Designing a minibinder against a bacterial ASCH domain-containing protein: what each edit does

The residue to notice first on this target is a tryptophan sitting in a loop, a broad aromatic surface with positively charged lysines and arginines around it. The target is an ASCH domain-containing protein from Bacteria, and the sequence below may be one domain of it. The binder is a 70-residue minibinder.

Target sequence: MKALSIKQPWATLIANGIKTLEVRSWKVNYRGPLVIVSSKQPNRIALEEHGLENAPNGVTIALVDLFNVREGRRQDKKAALVDPTGKYVWEMRMIQKLPAVPVKGRLGFYDLPVGVARKCGLTSGA

Starting binder: QLLSDAEALDAYEQLKEERPEYVEAGQEFFREASARGGENITLASFRAYLRRRGASDAVADVLFQVLDQQ

A model of the two together, with the target as the first chain:
């Protein structure tokens, strides 16, 4: 099971369906199930702006379907909540919210530890 | 396992001034990894890449933390 670490509040906004595009300067070929993990360090300004000061950090947040990665366009700003021009947008569809399970010391795009996946109820071989 | 974002940003700004070649190497890693499909964009692979270019793991960790979220 692949995972991506995303700072709060963006991880929770993805889980709530408000943000459907993640923005990165880099891309992956992987498509399919992706676990969103909140980073240990949040974006404090954005937390206040979105009223999500209590959003949890360093834990599993949501299971999404990563179905496309493409170049970002100015028109993507509403779905991404930032202007992604010159970067990549990762197109995501919510599958389910996850219980908050700690994920230690992980950044980037990685394999979710099997123990964490089990605690989230993610037992299929996807 | 990494510095706070504030500490990482401070260290990153110092690296930009003192060792811009390490910042460029970090950016190159993300470009090359993206071009190859991105399946191993991890701190471990980034450390290995930077180590070959003479950067310590501490330098690599700062760069990854800053550049991953750019």
């Amino acid at each position: 099971m692949k995972a991506l670490s995303i700072k709060q509040p963006w991880a929770t906004l993805i889980a709530n369906g408000i943000k459907t595009l993640e923005v990165r300067s880099w891309k992956v070929n992987y498509r399919g199930p992706l676990v969103i993990v909140s980073s240990k360090q949040p974006n404090r300004i954005a937390l206040e702006e979105h009223g999500l000061e209590n959003a949890p950090n360093g834990v599993t947040i949501a299971l999404v379907d990563l179905f496309n990665v493409r170049e970002g366009r100015r028109q993507d700003k509403k779905a991404a909540l930032v202007d992604p021009t010159g970067k990549y947008v990762w197109e995501m569809r919510m599958i389910q919210k996850l219980p908050a399970v700690p994920v230690k010391g992980r950044l980037g795009f990685y394999d979710l530890p099997v123990g964490v996946a089990r605690k989230c109820g993610l037992t299929s071989g996807a | 396992q990494l510095l706070s974002d504030a500490e990482a940003l401070d260290a990153y700004e110092q690296l930009k001034e003192e060792r811009p070649e390490y910042v460029e190497a970090g950016q190159e890693f993300f470009r090359e990894a993206s071009a190859r499909g991105g399946e191993n964009i991890t701190l471990a692979s980034f450390r290995a890449y930077l180590r070959r270019r003479g950067a310590s793991d501490a330098v690599a960790d700062v760069l990854f933390q800053v550049l991953d979220q750019q």

The tryptophan is W26 of the target. Near it in the site are K7, R24, K27, K87 and R106, the polar S25, S39 and Q41, and a strip containing L107, G108 and F109. Everything here is computed, not measured: the structures are models, and each effect is judged from how a structure prediction model scores the interface. Whether any of these designs really binds is unknown.

Each design changes the best one so far, called the reference. The first reference is the starting binder, whose model doesn't settle on a trustworthy placement against the target, so its contacts can't be described.

1. The first edit is F64K, in the binder's helix 4. Predicted binding is reduced, and the reference stays as it was. The edit swaps a large aromatic side chain for a long, positively charged one. Neither model gives a reliable placement, so there are no contacts to explain the drop. One plausible factor is charge, since a lysine adds positive charge opposite a target site that already has plenty.

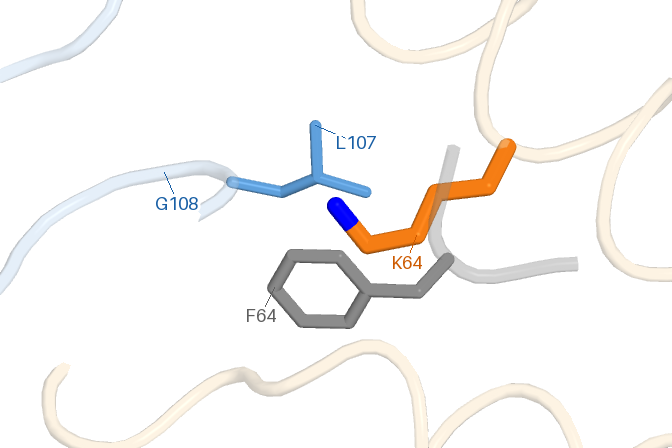
Close-up of F64K near target residues L107 and G108, with the old side chain in gray, the new one in orange and the target's residues in blue. Dashes in these pictures mark polar contacts in a single prediction; only those that persist from model to model count as bonds in the text.

2. Next comes I41F, in a binder loop. Predicted binding is unchanged, and the edit isn't carried forward. Isoleucine and phenylalanine are both hydrophobic, phenylalanine being larger and flat. That shared character may be why little changes, but the placement is still unreliable before and after, so the contacts can't confirm it.

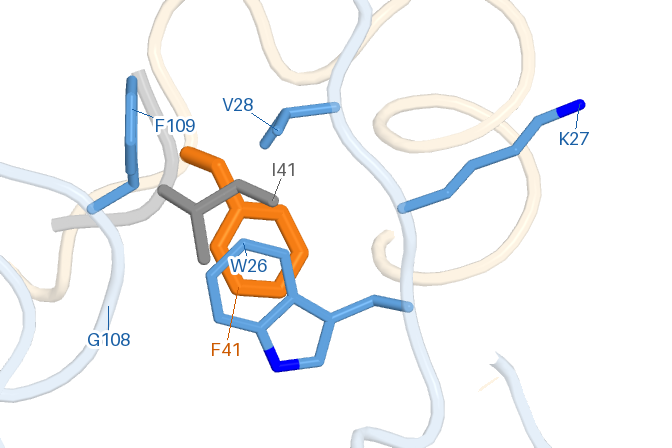
Close-up of I41F near target residues W26, K27, V28, G108 and F109.

3. Q69D changes a loop residue next to the binder's C-terminus. The predicted gain is large, and this design becomes the reference. The model now has a confident placement. D69 forms a salt bridge with the target's K87, its side chain hydrogen-bonds to S25 (side chain and backbone) and rests against it, and its own backbone hydrogen-bonds to R24. The likely reason is charge: aspartate is negative where glutamine is neutral, and this part of the target is rich in positive residues.

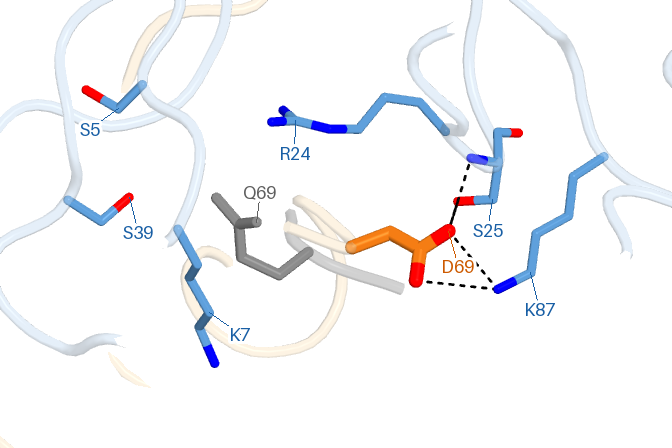
Close-up of Q69D near target residues S5, K7, R24, S25, S39 and K87.

4. D5Y is an edit in the binder's helix 1. It is predicted to diminish binding, so the reference is kept. In the reference, D5 makes a salt bridge with the target's K7, and its backbone hydrogen-bonds to Q41. Y5 only lies against K7. The binder's L3 also loses its backbone bond to Q41, and D69 its backbone bond to R24, while L2 gains contact with L107. The simplest inference is that a neutral ring can't replace the charge pairing with a lysine.

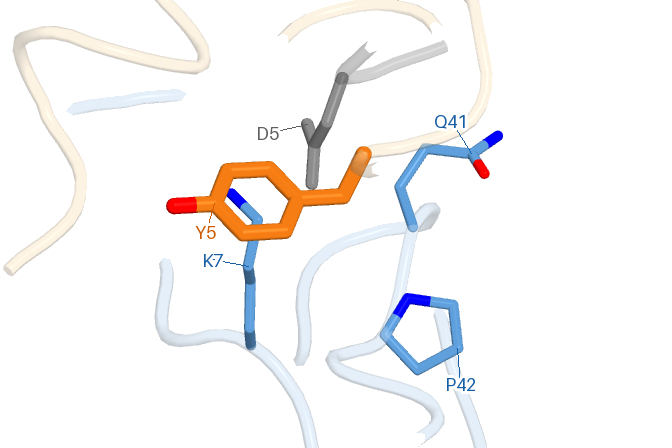
Close-up of D5Y near target residues K7, Q41 and P42.

5. D69A puts alanine at the position that Q69D changed. Computed binding goes down by a large margin, and the reference is unchanged. The salt bridge with the target's K87 and the side-chain bonds to S25 need a group that alanine lacks, and the model no longer finds a dependable placement at all. This edit stands alone, so the loss belongs to position 69. It suggests that the aspartate's charged side chain matters to the predicted complex as a whole.

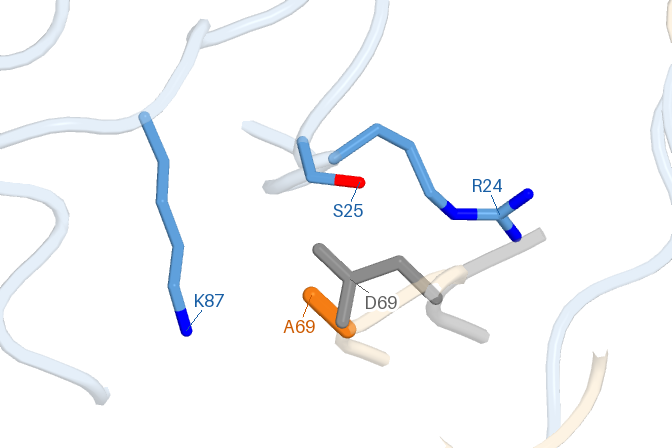
Close-up of D69A near target residues R24, S25 and K87.

6. D69Y tries a large aromatic at the same loop position. It is predicted to be strongly deleterious, and D69 remains in the reference. Again the placement becomes unreliable, so no contacts can be assigned to Y69. Tyrosine is polar at its tip and much bigger than alanine, yet it fares badly too. What the two replacements share is the missing negative charge, which is probably what the target's K87 calls for.

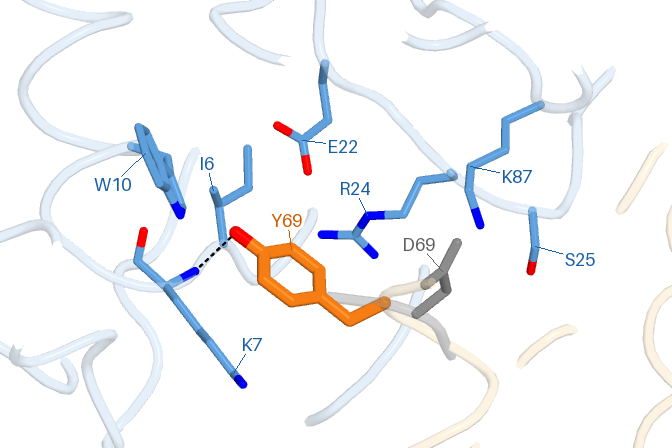
Close-up of D69Y near target residues I6, K7, W10, E22, R24, S25 and K87.

7. Q70N shortens the last residue of the binder while keeping the same amide group. Predicted binding is reduced, and Q70 stays. The local contacts hardly explain it: both side chains touch the target's K7 and hydrogen-bond to S39. Elsewhere, the binder's D68 loses its side-chain bond to the backbone of G108, and E39 gains a backbone bond to K2. The shorter side chain may cause a small resettling, but that is only a guess.

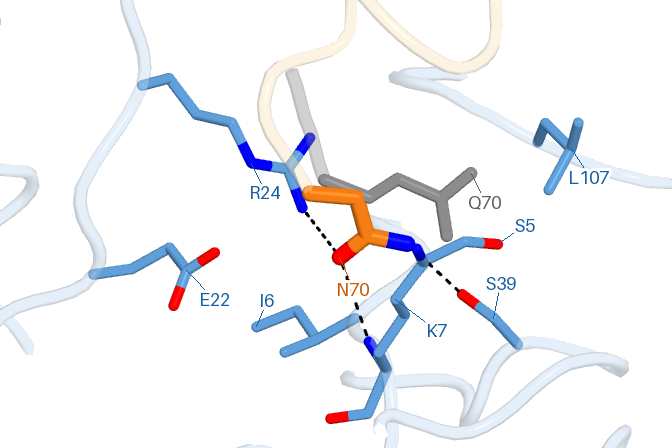
Close-up of Q70N near target residues S5, I6, K7, E22, R24, S39 and L107.

8. S4N/D5N changes two neighbors, S4 in a loop and D5 at the start of helix 1. The pair is predicted to be neutral, and the reference carries on without it. Residue 4 has only a marginal contact with the target's Q41 either way. At position 5 the salt bridge with K7 becomes a plain hydrogen bond, and N5 adds a bond to the backbone of P42. The binder's L3 and D68 each lose a hydrogen bond, while L2, T42 and D68 pick up other contacts. Asparagine has no charge but is still polar, which may be why it does well enough beside K7.

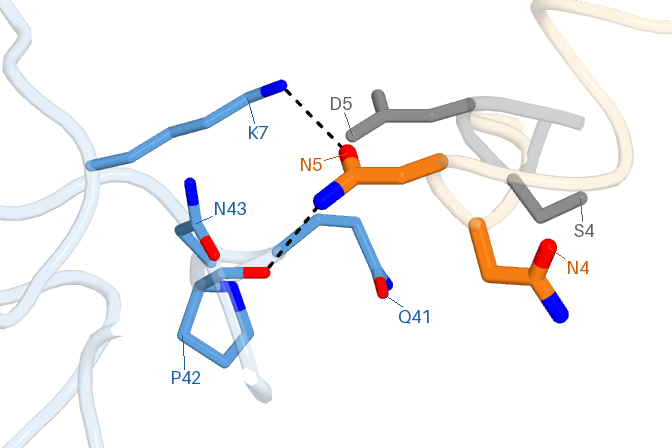
Close-up of S4N and D5N near target residues K7, Q41, P42 and N43.

9. G37H/L43I pairs a loop edit with one in helix 3. There is a large predicted loss, and neither edit is kept. In the reference, G37 forms a backbone-to-backbone hydrogen bond with the target's N29, while L43 has no lasting contact. With both edits the placement is lost. Histidine is far bulkier than glycine and could crowd that close backbone approach, but the two edits come together, so the blame can't be assigned.

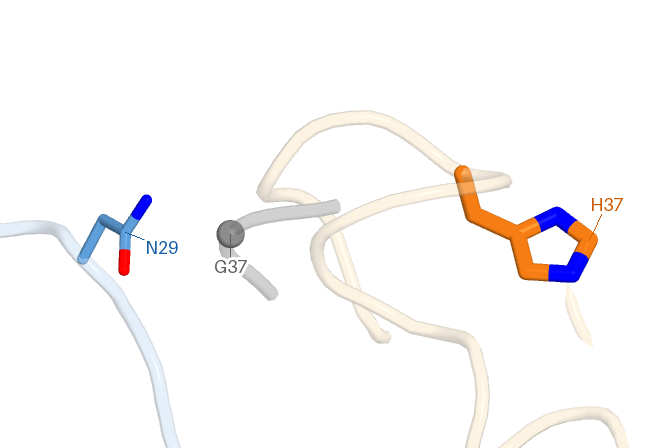
Close-up of G37H, with the variant laid onto the earlier design's pose, near target residue N29.

10. S34Q, in the binder's helix 2, swaps a small polar residue for a longer one. Computed binding goes down sharply, and S34 is retained. The serine sits against the target's K27 and hydrogen-bonds to its backbone. The glutamine model has no dependable placement. Both side chains can hydrogen-bond, so size is the likelier problem: there may be no room here for a longer one.

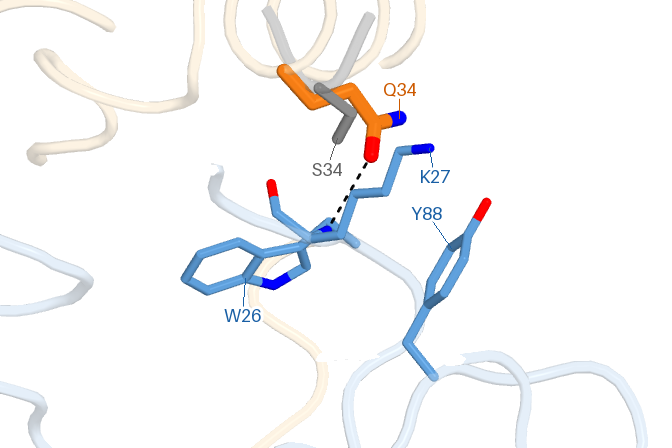
Close-up of S34Q near target residues W26, K27 and Y88.

11. L67S replaces a leucine in helix 4 with serine. The edit is predicted to be highly deleterious, and the reference doesn't change. The contacts alone wouldn't suggest so much, because L67 only grazes the target's S25 and W26. The model nevertheless loses its placement. Serine is small and polar where leucine is greasy, so the position may need hydrophobic bulk, though the contacts don't show why the effect is so large.

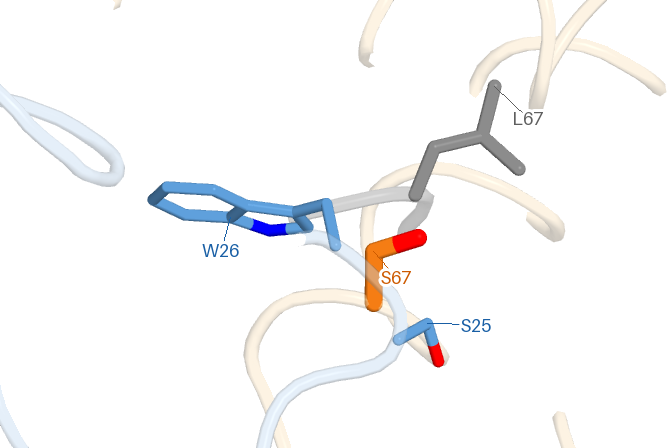
Close-up of L67S near target residues S25 and W26.

12. I41W/F64V enlarges a loop residue and trims one in helix 4. Predicted binding is much reduced, and both original residues stay. In the reference, I41 lies against the target's W26 and shares a backbone-to-backbone hydrogen bond with F109, while F64 covers L107 and G108. Neither set of contacts can be traced in the new model. Valine is smaller than phenylalanine and tryptophan larger than isoleucine, so either change of size could disturb the fit. The design doesn't separate them.

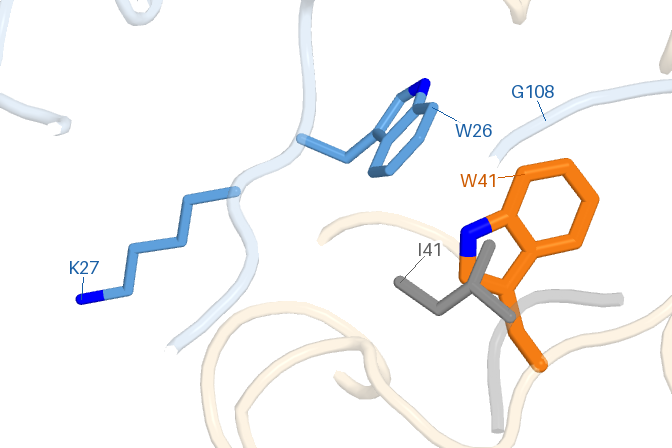
Close-up of I41W near target residues W26, K27 and G108.

13. S34K/D68E makes one change in helix 2 and one in helix 4. It brings a large predicted loss, and the reference is kept. S34 has the K27 contacts already described. D68 forms a salt bridge with the target's R24, and its side chain also bonds to the backbone of G108, while its own backbone bonds to W26. Glutamate keeps the negative charge but is longer, and lysine is both longer and positive, facing another lysine. Either edit could upset the fit, and no share can be assigned.

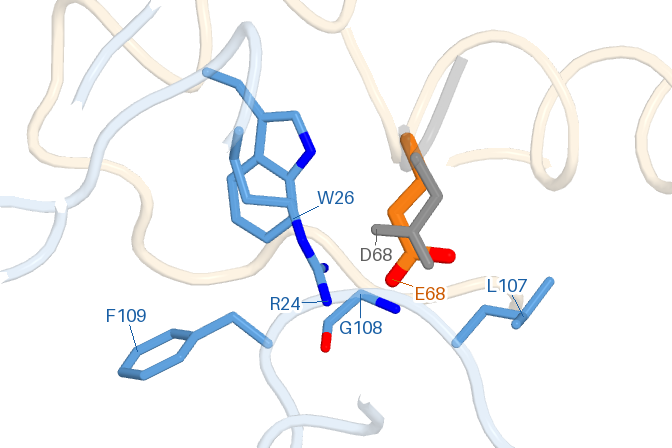
Close-up of D68E, with the variant laid onto the earlier design's pose, near target residues R24, W26, L107, G108 and F109.

14. E21A/F64M changes one residue in helix 2 and one in helix 4. Predicted binding is improved, and this design becomes the new reference. Residue 21 has no lasting contact before or after. M64 still lies against the target's L107, though the contact with G108 goes, and the binder's Q70 now also touches S5. Methionine is hydrophobic and flexible, which may suit L107, but the gain belongs to the pair, since neither edit is tested alone.

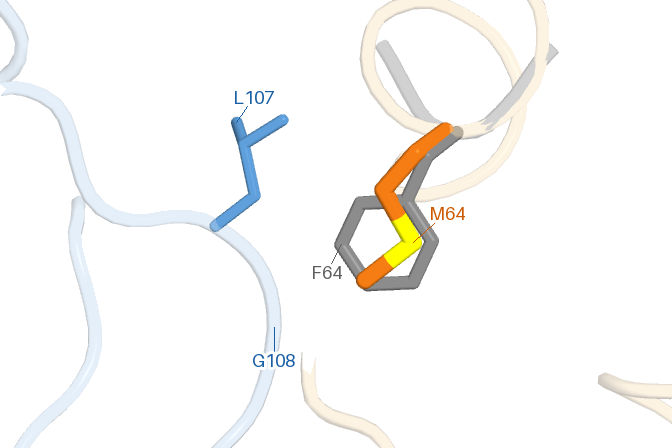
Close-up of F64M near target residues L107 and G108.

15. F30L/E39Y combines a helix 2 edit with a loop edit. Computed binding comes out level with the reference, which stays in place. L30 rests on the target's W26 as F30 did. E39 has only faint contacts, whereas Y39 lies against N29 and Y30 and hydrogen-bonds to the backbone of Y30. D69 loses its contact with S25, while L67 and D68 gain some. A smaller hydrophobic on W26 and a new aromatic near Y30 might offset each other, but the pair can't show that.

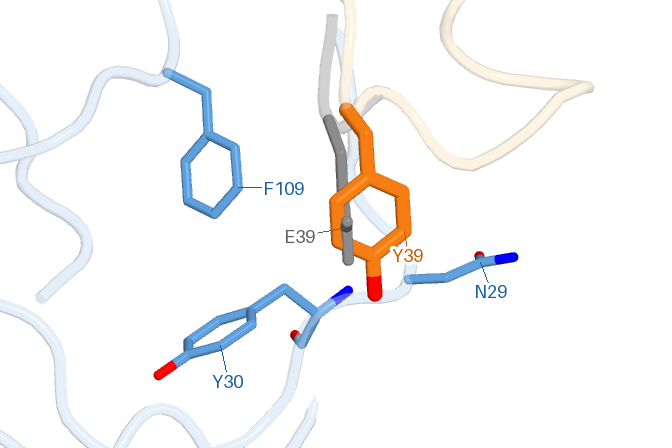
Close-up of E39Y near target residues N29, Y30 and F109.

16. L3S/I41W edits two binder loops. Predicted binding is reduced, and neither change is adopted. The binder shifts on the target. S3 has no lasting contact where L3 had a backbone hydrogen bond to Q41, and D5 loses its contacts with Q41 too. W41 covers W26, L107 and G108, but its backbone bond to F109 is gone. More aromatic surface evidently doesn't make up for what is lost, perhaps because so large a side chain pushes the loop out of place.

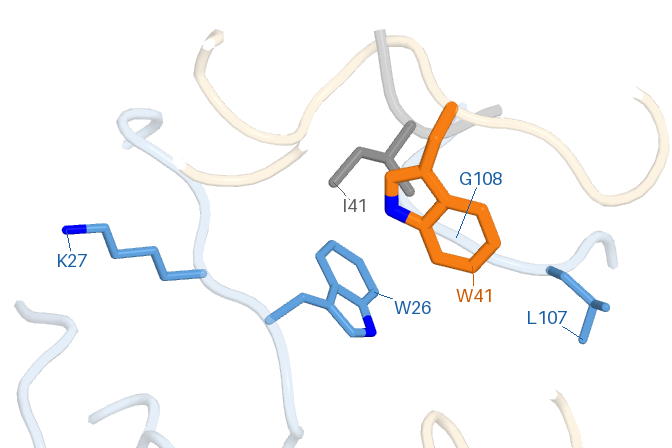
Close-up of I41W near target residues W26, K27, L107 and G108.

17. E39Y/N40D changes two adjacent loop residues. The pair is predicted to boost binding, and the design becomes the reference. Y39 rests against the target's Y30 and F109, where E39 had only faint contacts, and D68 now also touches L107. D40 makes no lasting contact, as N40 made none. An aromatic beside two aromatics is a sensible match, but N40D may contribute in ways the contacts don't show.

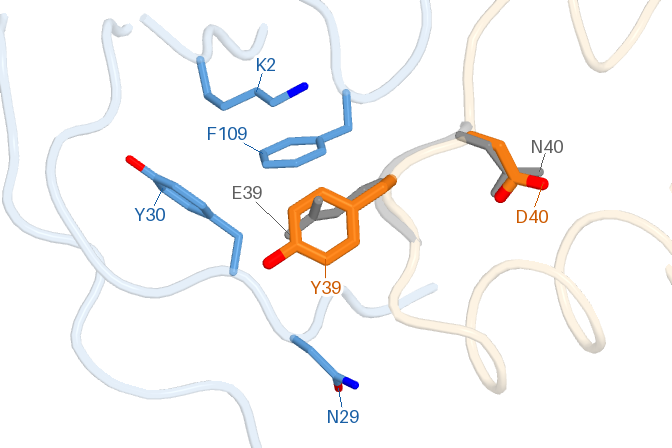
Close-up of E39Y and N40D near target residues K2, N29, Y30 and F109.

18. S34E/D69Q puts a longer, acidic residue in helix 2 and returns position 69 to the starting glutamine. There is a large predicted loss, and the reference holds. The contacts of S34 with K27, and those of D69 with R24, S25 and K87, can no longer be assigned, because the placement is lost. Glutamine is close to aspartate in polarity but has no charge to pair with K87, which could account for much of this. S34E may add to it.

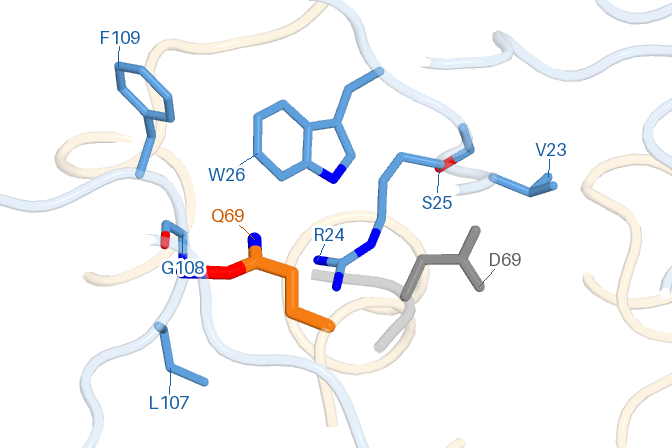
Close-up of D69Q near target residues V23, R24, S25, W26, L107, G108 and F109.

19. D5F/Q65Y places two aromatics, one in helix 1 and one in helix 4. The pair is predicted to be strongly deleterious, so the reference stands. D5 gives up its salt bridge with the target's K7 and its bonds to Q41, and F5 merely rests on K7. Y65 leans on K7 as well. D69 also loses its contacts with S25. Aromatic surface seems a poor exchange for a charge pair at a lysine, though the share due to Q65Y is unknown.

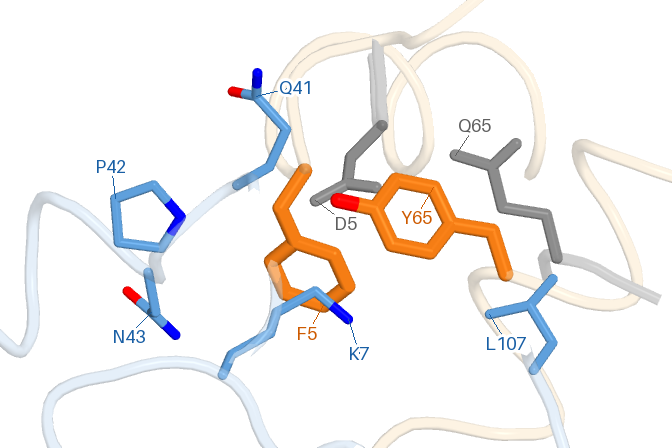
Close-up of D5F and Q65Y near target residues K7, Q41, P42, N43 and L107.

The overall best is therefore the design from paragraph 17, which carries E21A, E39Y, N40D, F64M and Q69D. Its predicted binding is far better than the starting binder's, and its modelled interface is confident.

Final binder: QLLSDAEALDAYEQLKEERPAYVEAGQEFFREASARGGYDITLASFRAYLRRRGASDAVADVLMQVLDDQ

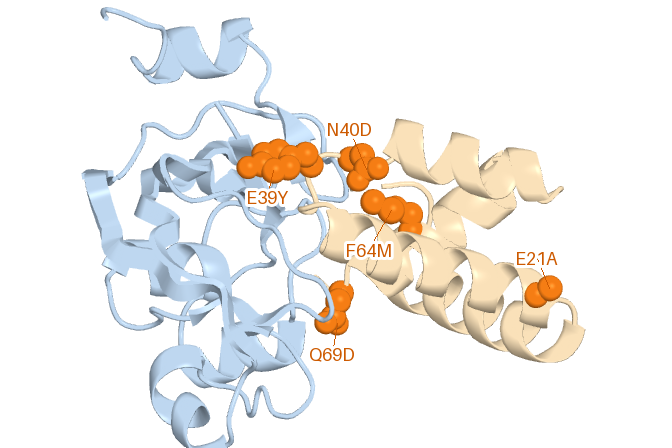
The whole final complex, with the target in pale blue, the binder in pale orange, and the side chains that differ from the start as orange spheres.

What this target wants from a binder

The predictions favor negative charge against the target's basic residues. The clearest case is position 69, where aspartate meets K87, R24 and S25: alanine and tyrosine each fail there alone, and glutamine fails alongside another edit. Glutamate is untested. At position 68, aspartate pairs with R24, and glutamate is seen only in a losing pair. Position 5, facing K7, favors aspartate. Asparagine is tolerated in a pair, while aromatics do worse.

Around W26 and L107 the predictions favor hydrophobic side chains of moderate size. Isoleucine at 41 suits W26, and tryptophan there appears only in losing pairs. Phenylalanine at 30 also covers W26, and leucine may serve. Methionine at 64 meets L107 in a winning pair, whereas lysine there is unfavorable. Leucine at 67 looks important despite its slight contacts. Tyrosine at 39, near Y30 and F109, is promising, but its gain came together with N40D.

Position 34, against K27, favors a small serine. Glutamine fails there alone, and lysine and glutamate fail in pairs. Glycine at 37 and glutamine at 70 are also best kept, the first with some doubt, as histidine was tried only with a second edit. The things to avoid, then, are uncharged replacements at 69, bulk at 34 and aromatics at 5.